# Redesigning a minibinder against a GtrA-like protein

The target is a GtrA-like protein domain-containing protein from Azospirillum.

Target sequence: MSQSRLMSAVEAAANTASGFVLSWLAGMVIYPLIGWPVSAAQNTVVVTAFTIISLLRSFVWRRIFNHIHQKGS

Starting binder sequence: SLRETIRAVRFSRRITRTFRAITVAFIEANENDEGMAQDVDDARELVAKFDALLFVLGPMQDTLERQLAIQEAFGGGAGANNN

Backbone model:
């Protein structure tokens, strides 16, 4: 991986890691506040599922847009 | 419970590793194909994102396992000060 790609991958990884942590913490606070009996186990599964889905959607849409627009500058 | 949460984290790690492995297989199948170079680069970034998720889940599991050990030490049939 080139230096520019490494820095982009690090930024993407950091964004993913922070997004997961914030989403998990938000779930542990928000669900009890609205009276939903969501356990830490359930919150973990839900946040993981949404994170994976989000990563896959981002990858798929990036591929679709790159394919449609063709790489040109 | 902590035990259920630990199982949930282990499941999350397993699923994440599975999707990572599929992505790595895609990279390995296509890394020498110039027509797939952009797709392979995007897939390498996706692997980095799965690795970031595993980087969070690993310490999370370790922390939960420590909390479970504390809970069992205090609750293991001898009262609050169980050995």

All structures and binding effects here are predictions from computer-built interfaces, not measurements.

## Trial 1: L46K

L46, in the binder's second helix, rests against target L55 and F59. The L46K change is predicted to hurt binding severely, and the starting design remains the running best. The variant finds no convincing placement on the target. The likely trouble is that lysine brings a charge between hydrophobic side chains, where it would shed water without gaining a partner.

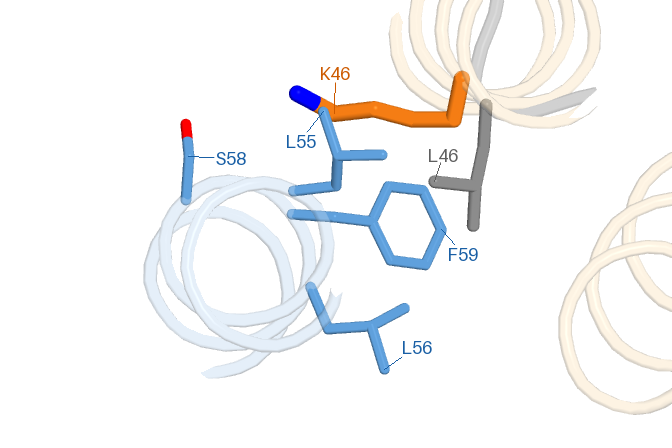
L46K beside target L55, L56 and F59, with the old side chain in gray, the new one in orange and target residues in blue. The close-ups each come from a single predicted structure, whose polar contacts are dashed; the description keeps to bonds found in a majority of the models.

## Trial 2: T5W, V9L, D39W and K49T

In the binder's first helix, T5 contacts target A40 and A41, hydrogen-bonding to the latter's backbone, and V9 grazes target T44. In the second, D39 forms a salt bridge with target R63, and K49 lies across target A12, T16 and L55.

The predicted outcome for engagement of the target is a loss, so the set is dropped. No reliable complex emerges. Two tryptophans may be hard to accommodate, and threonine lacks lysine's reach, but no one replacement can be blamed.

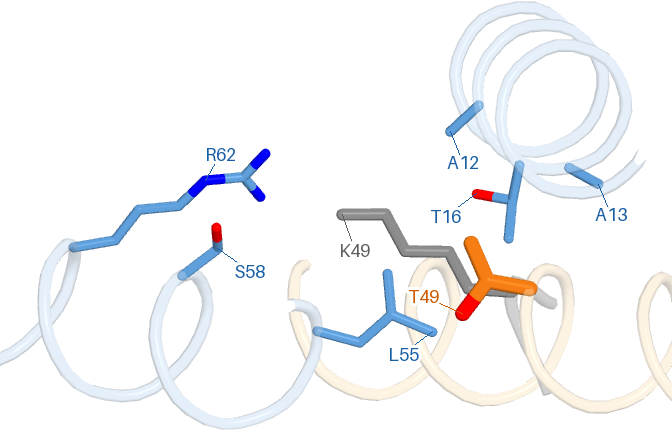
K49T with target A12, T16, L55 and R62.

## Trial 3: E45M and K49Q

Binder E45 touches target A12 and pairs with target R62, while binder K49 spans target A12, T16 and L55. The E45M/K49Q form is predicted to grip the target more tightly and becomes the running best.

M45 gives up the salt bridge and settles against target S8 and A12. Q49 keeps lysine's neighbours and adds a hydrogen bond to target T16. Neutral side chains plausibly suit this patch of small, uncharged residues, though either replacement could account for the gain.

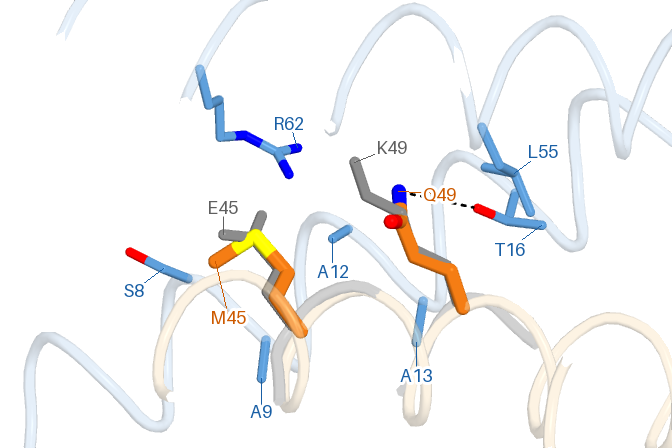
K49Q and E45M with target S8, A12, T16, L55 and R62.

## Trial 4: E4N, Q38E, D39L and A48V

Binder E4 brushes target A41, Q38 brushes target N66, and A48 just reaches target A9 and A13. Binder D39 holds its salt bridge to target R63. The variant behaves as an improved binder in the prediction, and all four replacements carry forward.

N4 and E38 remain marginal. L39 now leans on target F59 and R63, and V48 makes firmer contact with target A9, while binder A43 loses its packing with target F59. Added nonpolar contact is the likeliest benefit: leucine can cover both an aromatic ring and the aliphatic stem of an arginine.

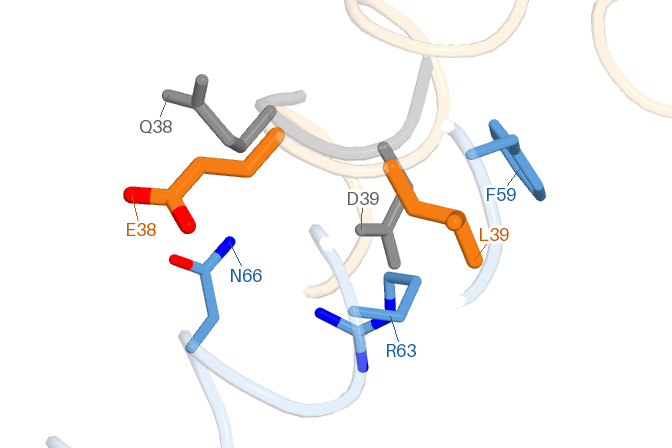
D39L and Q38E with target F59, R63 and N66.

## Trial 5: F19P, F26M, D41E and T63L

Binder F19 sits against target I52, and binder D41 forms a salt bridge with target R5. Binder F26 and T63 have no lasting partner on the target. Together these changes are predicted to help binding, giving a new running best.

P19 only skims target I52, E41 loses the salt bridge, and L63 stays clear of the target. However, M26 reaches target F59, binder F11 meets target V45, and binder I15 meets target T48 and I52. Proline usually disturbs a helix, so it may let the first helix reseat, although its contribution cannot be separated from the others.

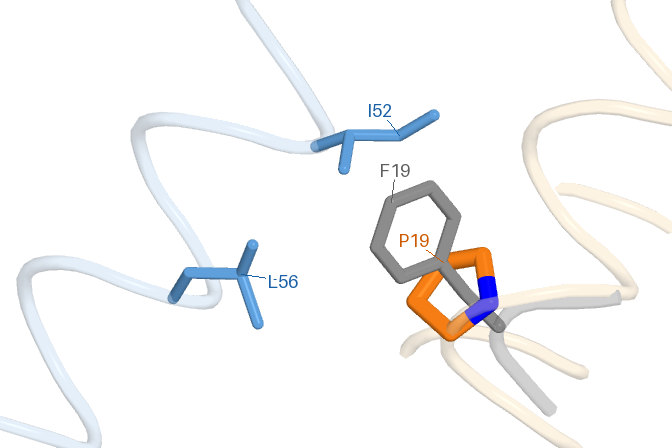
F19P with target I52 and L56.

## Trial 6: Q71E

Q71 lies late in the binder's second helix and makes no persistent target contact. The predicted outcome of Q71E for engagement is essentially no change, and the running best stands. E71 is equally remote, so its charge presumably has nothing on the target to act on.

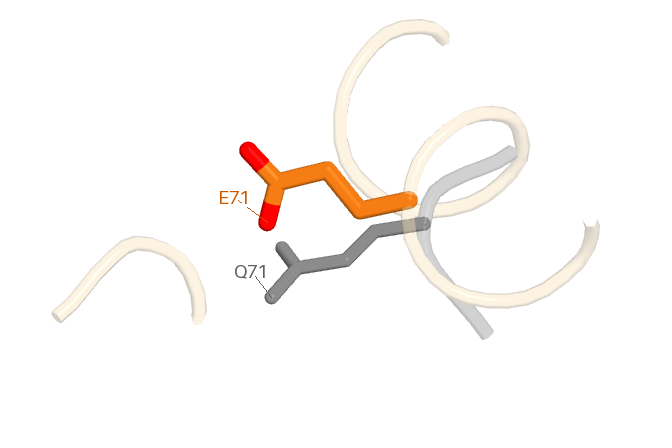
Q71E, with no target residue close enough to show.

## Trial 7: L53G

Binder L53, in the second helix, nestles against target F20 and T51. The L53G form is predicted to grip far less tightly and is discarded. It has no well-defined bound arrangement. Glycine removes the side chain that fills this space and also favors helix poorly, so both packing and backbone may suffer.

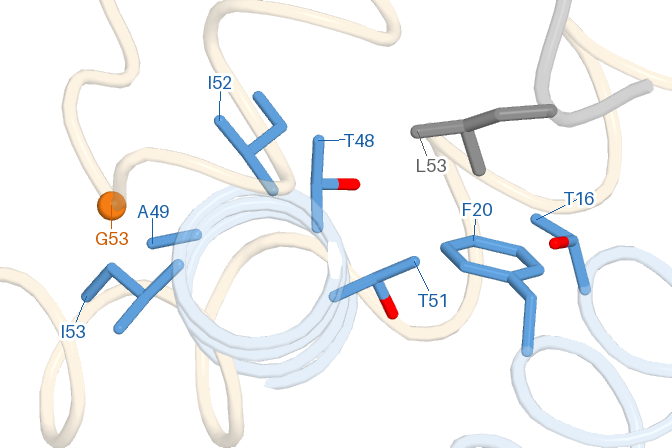
L53G overlaid on the earlier design's pose, with target T16, F20, T51 and I52.

## Trial 8: V9I, L39D, Q49N and L53F

Binder V9 grazes target T44, and L39 covers target F59 and R63. Binder Q49 contacts target A12, T16 and L55, and L53 contacts target F20 and T51. The variant is modelled as a badly compromised binder and is not kept.

Its position on the target is unresolved. Asparagine may be too short at 49, phenylalanine may crowd 53, and aspartate gives up nonpolar surface at 39. The starting design docks with D39, however, so that reversion seems unlikely to be the whole explanation.

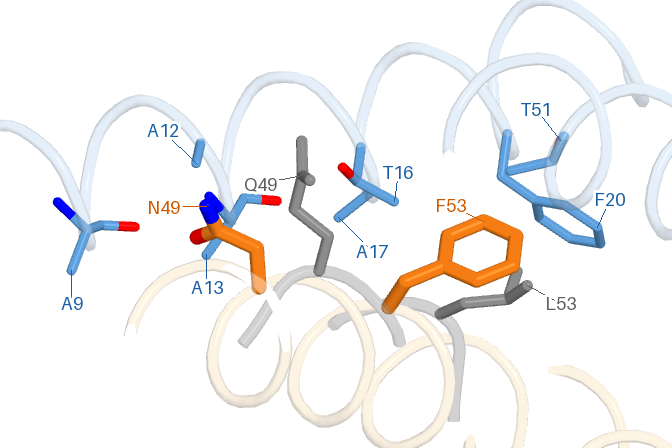
L53F and Q49N overlaid on the earlier design's pose, with target A12, T16, F20 and T51.

## Trial 9: A29E

A29, in the binder's first helix, has no regular contact with the target. The A29E change is predicted to be neutral for binding and is not adopted. E29 also stays off the interface. Binder M26 loses its contact with target F59, which suggests that this contact matters little.

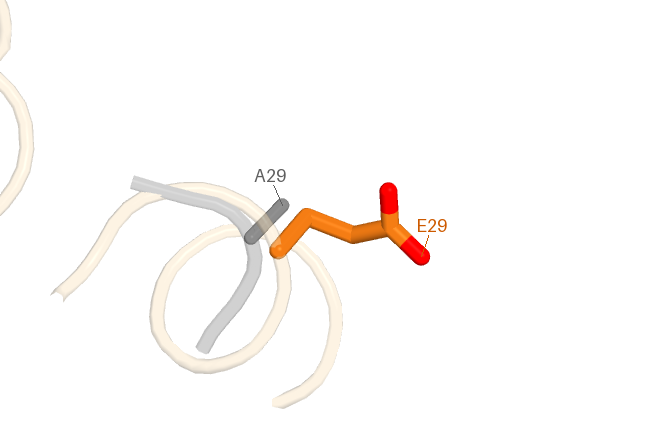
A29E, with no target residue within drawing range.

## Trial 10: F11L, S12I, D42L and Q49K

Binder F11 touches target V45, and S12 hydrogen-bonds to target T48. Binder D42 lies against target F59, forms salt bridges with target R62 and R63, and hydrogen-bonds to target N66. Binder Q49 sits by target A12, T16 and L55.

The predicted outcome for engagement is a heavy loss, leaving the running best in place. No trustworthy complex is obtained. D42L is a natural suspect because it strips the counter-charge from neighbouring arginines, but S12I also removes a hydrogen-bonding group, and the effects are confounded.

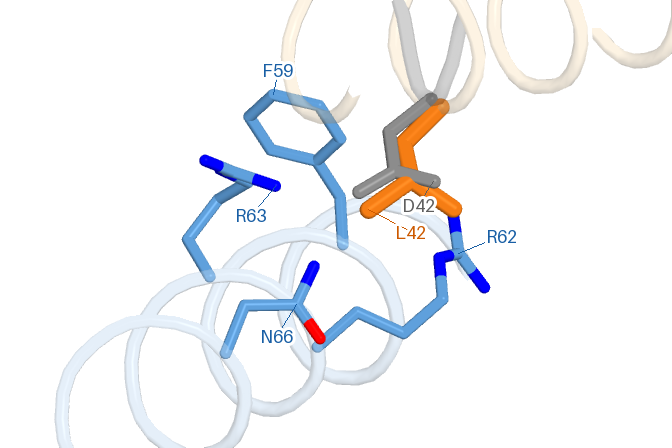
D42L overlaid on the earlier design's pose, with target F59, R62, R63 and N66.

## Trial 11: L39R

Binder L39 lies against target F59 and R63. The L39R form is expected to hold the target much less tightly, so leucine stays. The model cannot place this variant with any certainty. Repulsion from target R63 is the probable cause, since both aspartate and leucine allow docking here. The position seems to accept quite different chemistries, but not a positive charge.

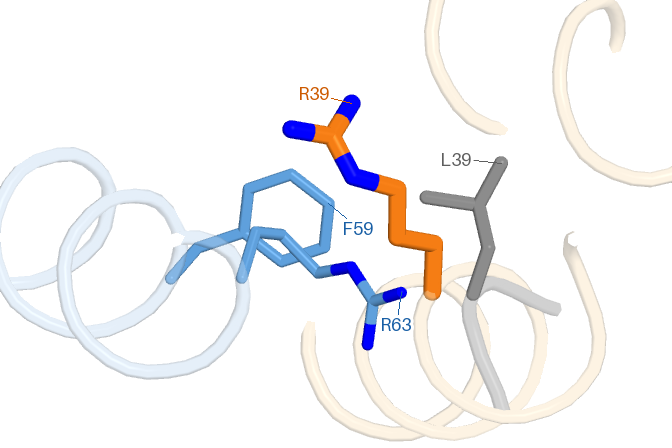
L39R overlaid on the earlier design's pose, with target F59 and R63.

## Trial 12: T23V

T23, in the binder's first helix, does not consistently touch the target. Variant T23V behaves in the prediction as a binder equivalent to the running best, which is retained. V23 gains no contact. Swapping a hydroxyl for a methyl preserves the shape, and the target apparently does not sense the change in polarity.

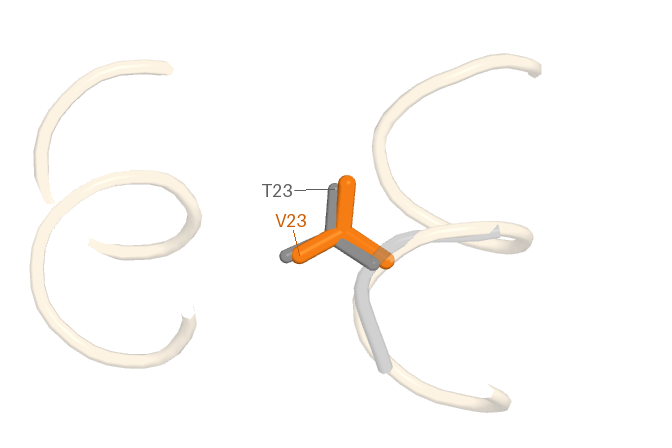
T23V, with no target residue near enough to draw.

## Trial 13: P59R

Binder P59 sits in the second helix without a steady target partner. The P59R change is predicted to help binding, and this variant becomes the running best.

R59 makes no sustained target contact either, but its neighbour M60 now reaches target F20. The benefit is therefore probably indirect. Proline cannot donate a backbone hydrogen bond, and replacing it may regularize the helix and present M60 better. Nothing shows that arginine in particular is needed.

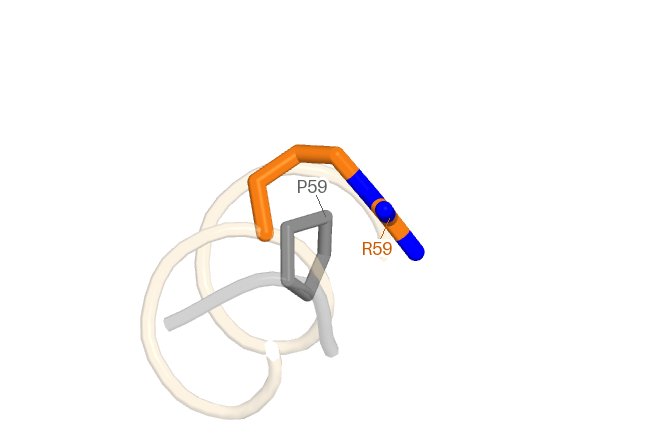
P59R, with no target residue close enough to appear.

## Trial 14: A43I

Binder A43, in the second helix, makes only glancing contact with target F59. The predicted outcome of A43I for engagement is a large loss, and alanine is kept. No credible bound structure results. A light contact need not mean spare room: the bulky, beta-branched isoleucine may collide with target F59 or disturb the binder's own packing.

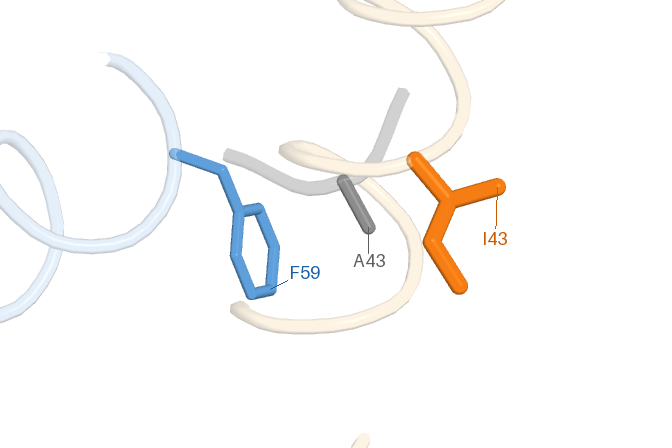
A43I beside target F59.

## Trial 15: T5S

In the running best, binder T5 rests on target A40. The T5S form is predicted to grip about as tightly and is not carried forward. S5 loses that contact and merely brushes target A41. Threonine's methyl group seems to contribute little at this edge of the interface.

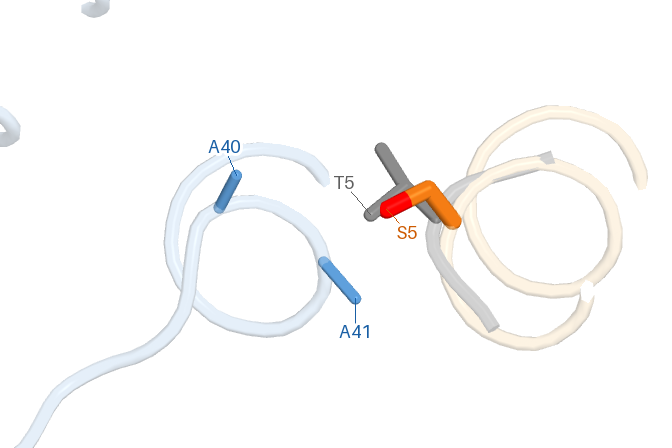
T5S with target A40 and A41.

## Trial 16: L53I

Binder L53 fills the space beside target F20 and T51. Variant L53I is modelled as a binder on a par with the running best, so leucine remains.

I53 keeps both contacts and adds target T16. Binder V48 picks up target A13 and V56 picks up target V21, while M45 loses target A12 and M60 loses target F20. These shifts appear to cancel. Set beside the glycine result, this suggests that aliphatic bulk matters more here than the exact branching.

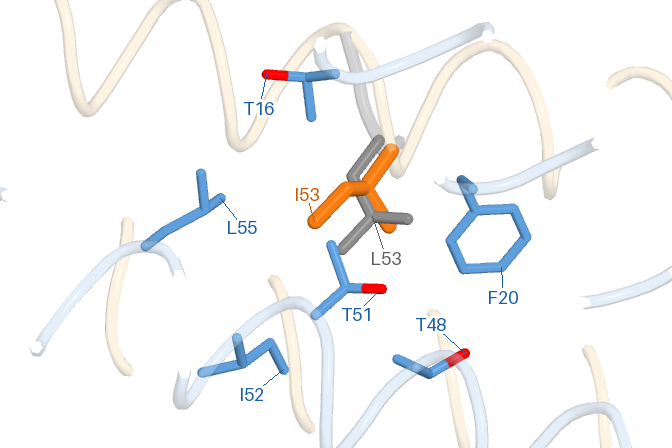
L53I with target T16, F20, T51 and L55.

## Trial 17: L46M and Q49V

Binder L46 contacts target L55 and F59. Binder Q49 lies across target A12, T16 and L55, with its hydrogen bond to T16. The double change is predicted to hurt binding greatly and is set aside.

Both new side chains keep the same neighbours, but valine cannot make the hydrogen bond. Binder F50 also loses target I52, and binder A52 loses target T16, although E38 gains a hydrogen bond to target N66. Losing the glutamine amide is a plausible cause, but a poorer fit of methionine cannot be excluded.

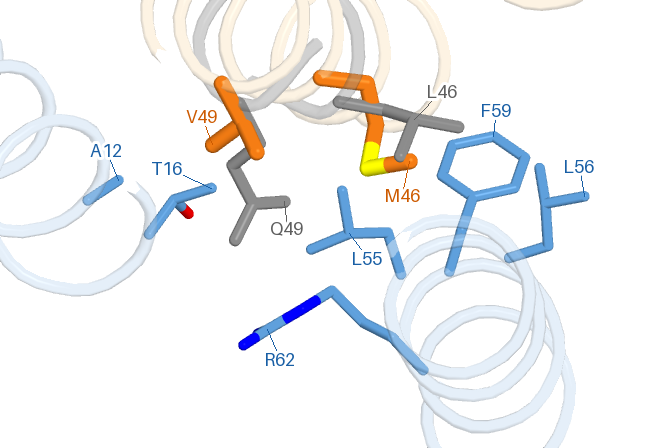
Q49V and L46M with target A12, T16, L55 and F59.

## Trial 18: Q49F

Binder Q49 touches target A12 and L55 and hydrogen-bonds to target T16. The computed outcome of Q49F for engagement is a steep loss, and glutamine stays.

F49 still meets target A12 and L55 but loses T16 altogether, and binder M45 comes away from target A12. The rigid ring probably fits poorly and offers nothing to the threonine hydroxyl. Lysine docks here in the starting design without that hydrogen bond, so a slender, flexible shape may matter as well as polarity.

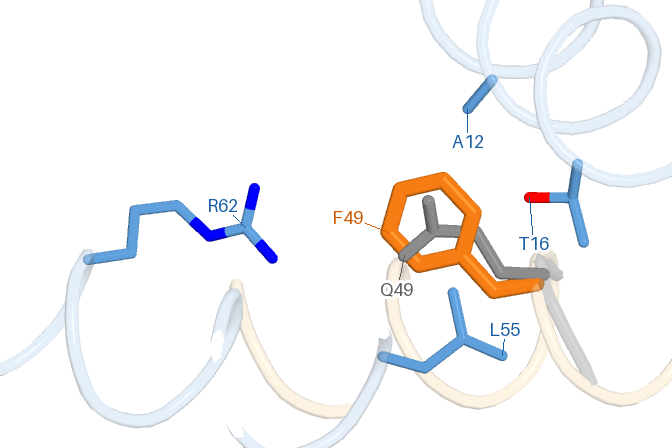
Q49F with target A12, T16, L55 and R62.

## The overall best design

The best design comes from trial 13 and is predicted to bind far better than the start, with a confidently modelled interface. It carries E4N, F19P, F26M, Q38E, D39L, D41E, E45M, A48V, K49Q, P59R and T63L.

Final binder sequence: SLRNTIRAVRFSRRITRTPRAITVAMIEANENDEGMAELVEDARMLVVQFDALLFVLGRMQDLLERQLAIQEAFGGGAGANNN

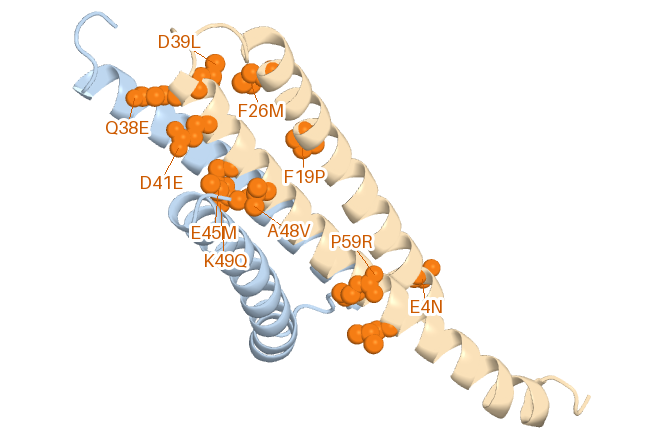
The final complex, with the target in pale blue, the binder in pale orange and side chains that differ from the start as orange spheres.

## What this target wants from a binder

The predictions favor a largely nonpolar helical face with a few well-placed polar groups. The binder's second helix carries most of it: leucine at 46 against target L55 and F59, phenylalanine at 50 against target I52 and L55, and leucine or isoleucine at 53 against target F20 and T51. Binder V56, L57 and M60 gather around target F20, while M45, V48 and A52 cover the target's small residues from S8 to T16. From the first helix, F11 and I15 cover target V45, T48 and I52.

The favored polar groups are glutamine at binder 49 for target T16, serine at 12 for target T48, and aspartate at 42 for target R62, R63 and N66. The case for the last two rests on their contacts and one combined trial. Binder 39 does well with leucine, and 43 is best left small.

The predictions argue against positive charge at binder 39 or 46, isoleucine at 43, an aromatic ring at 49, glycine at 53 and proline at 59. The replacements tried singly at binder 5, 23, 29 and 71 make little predicted difference.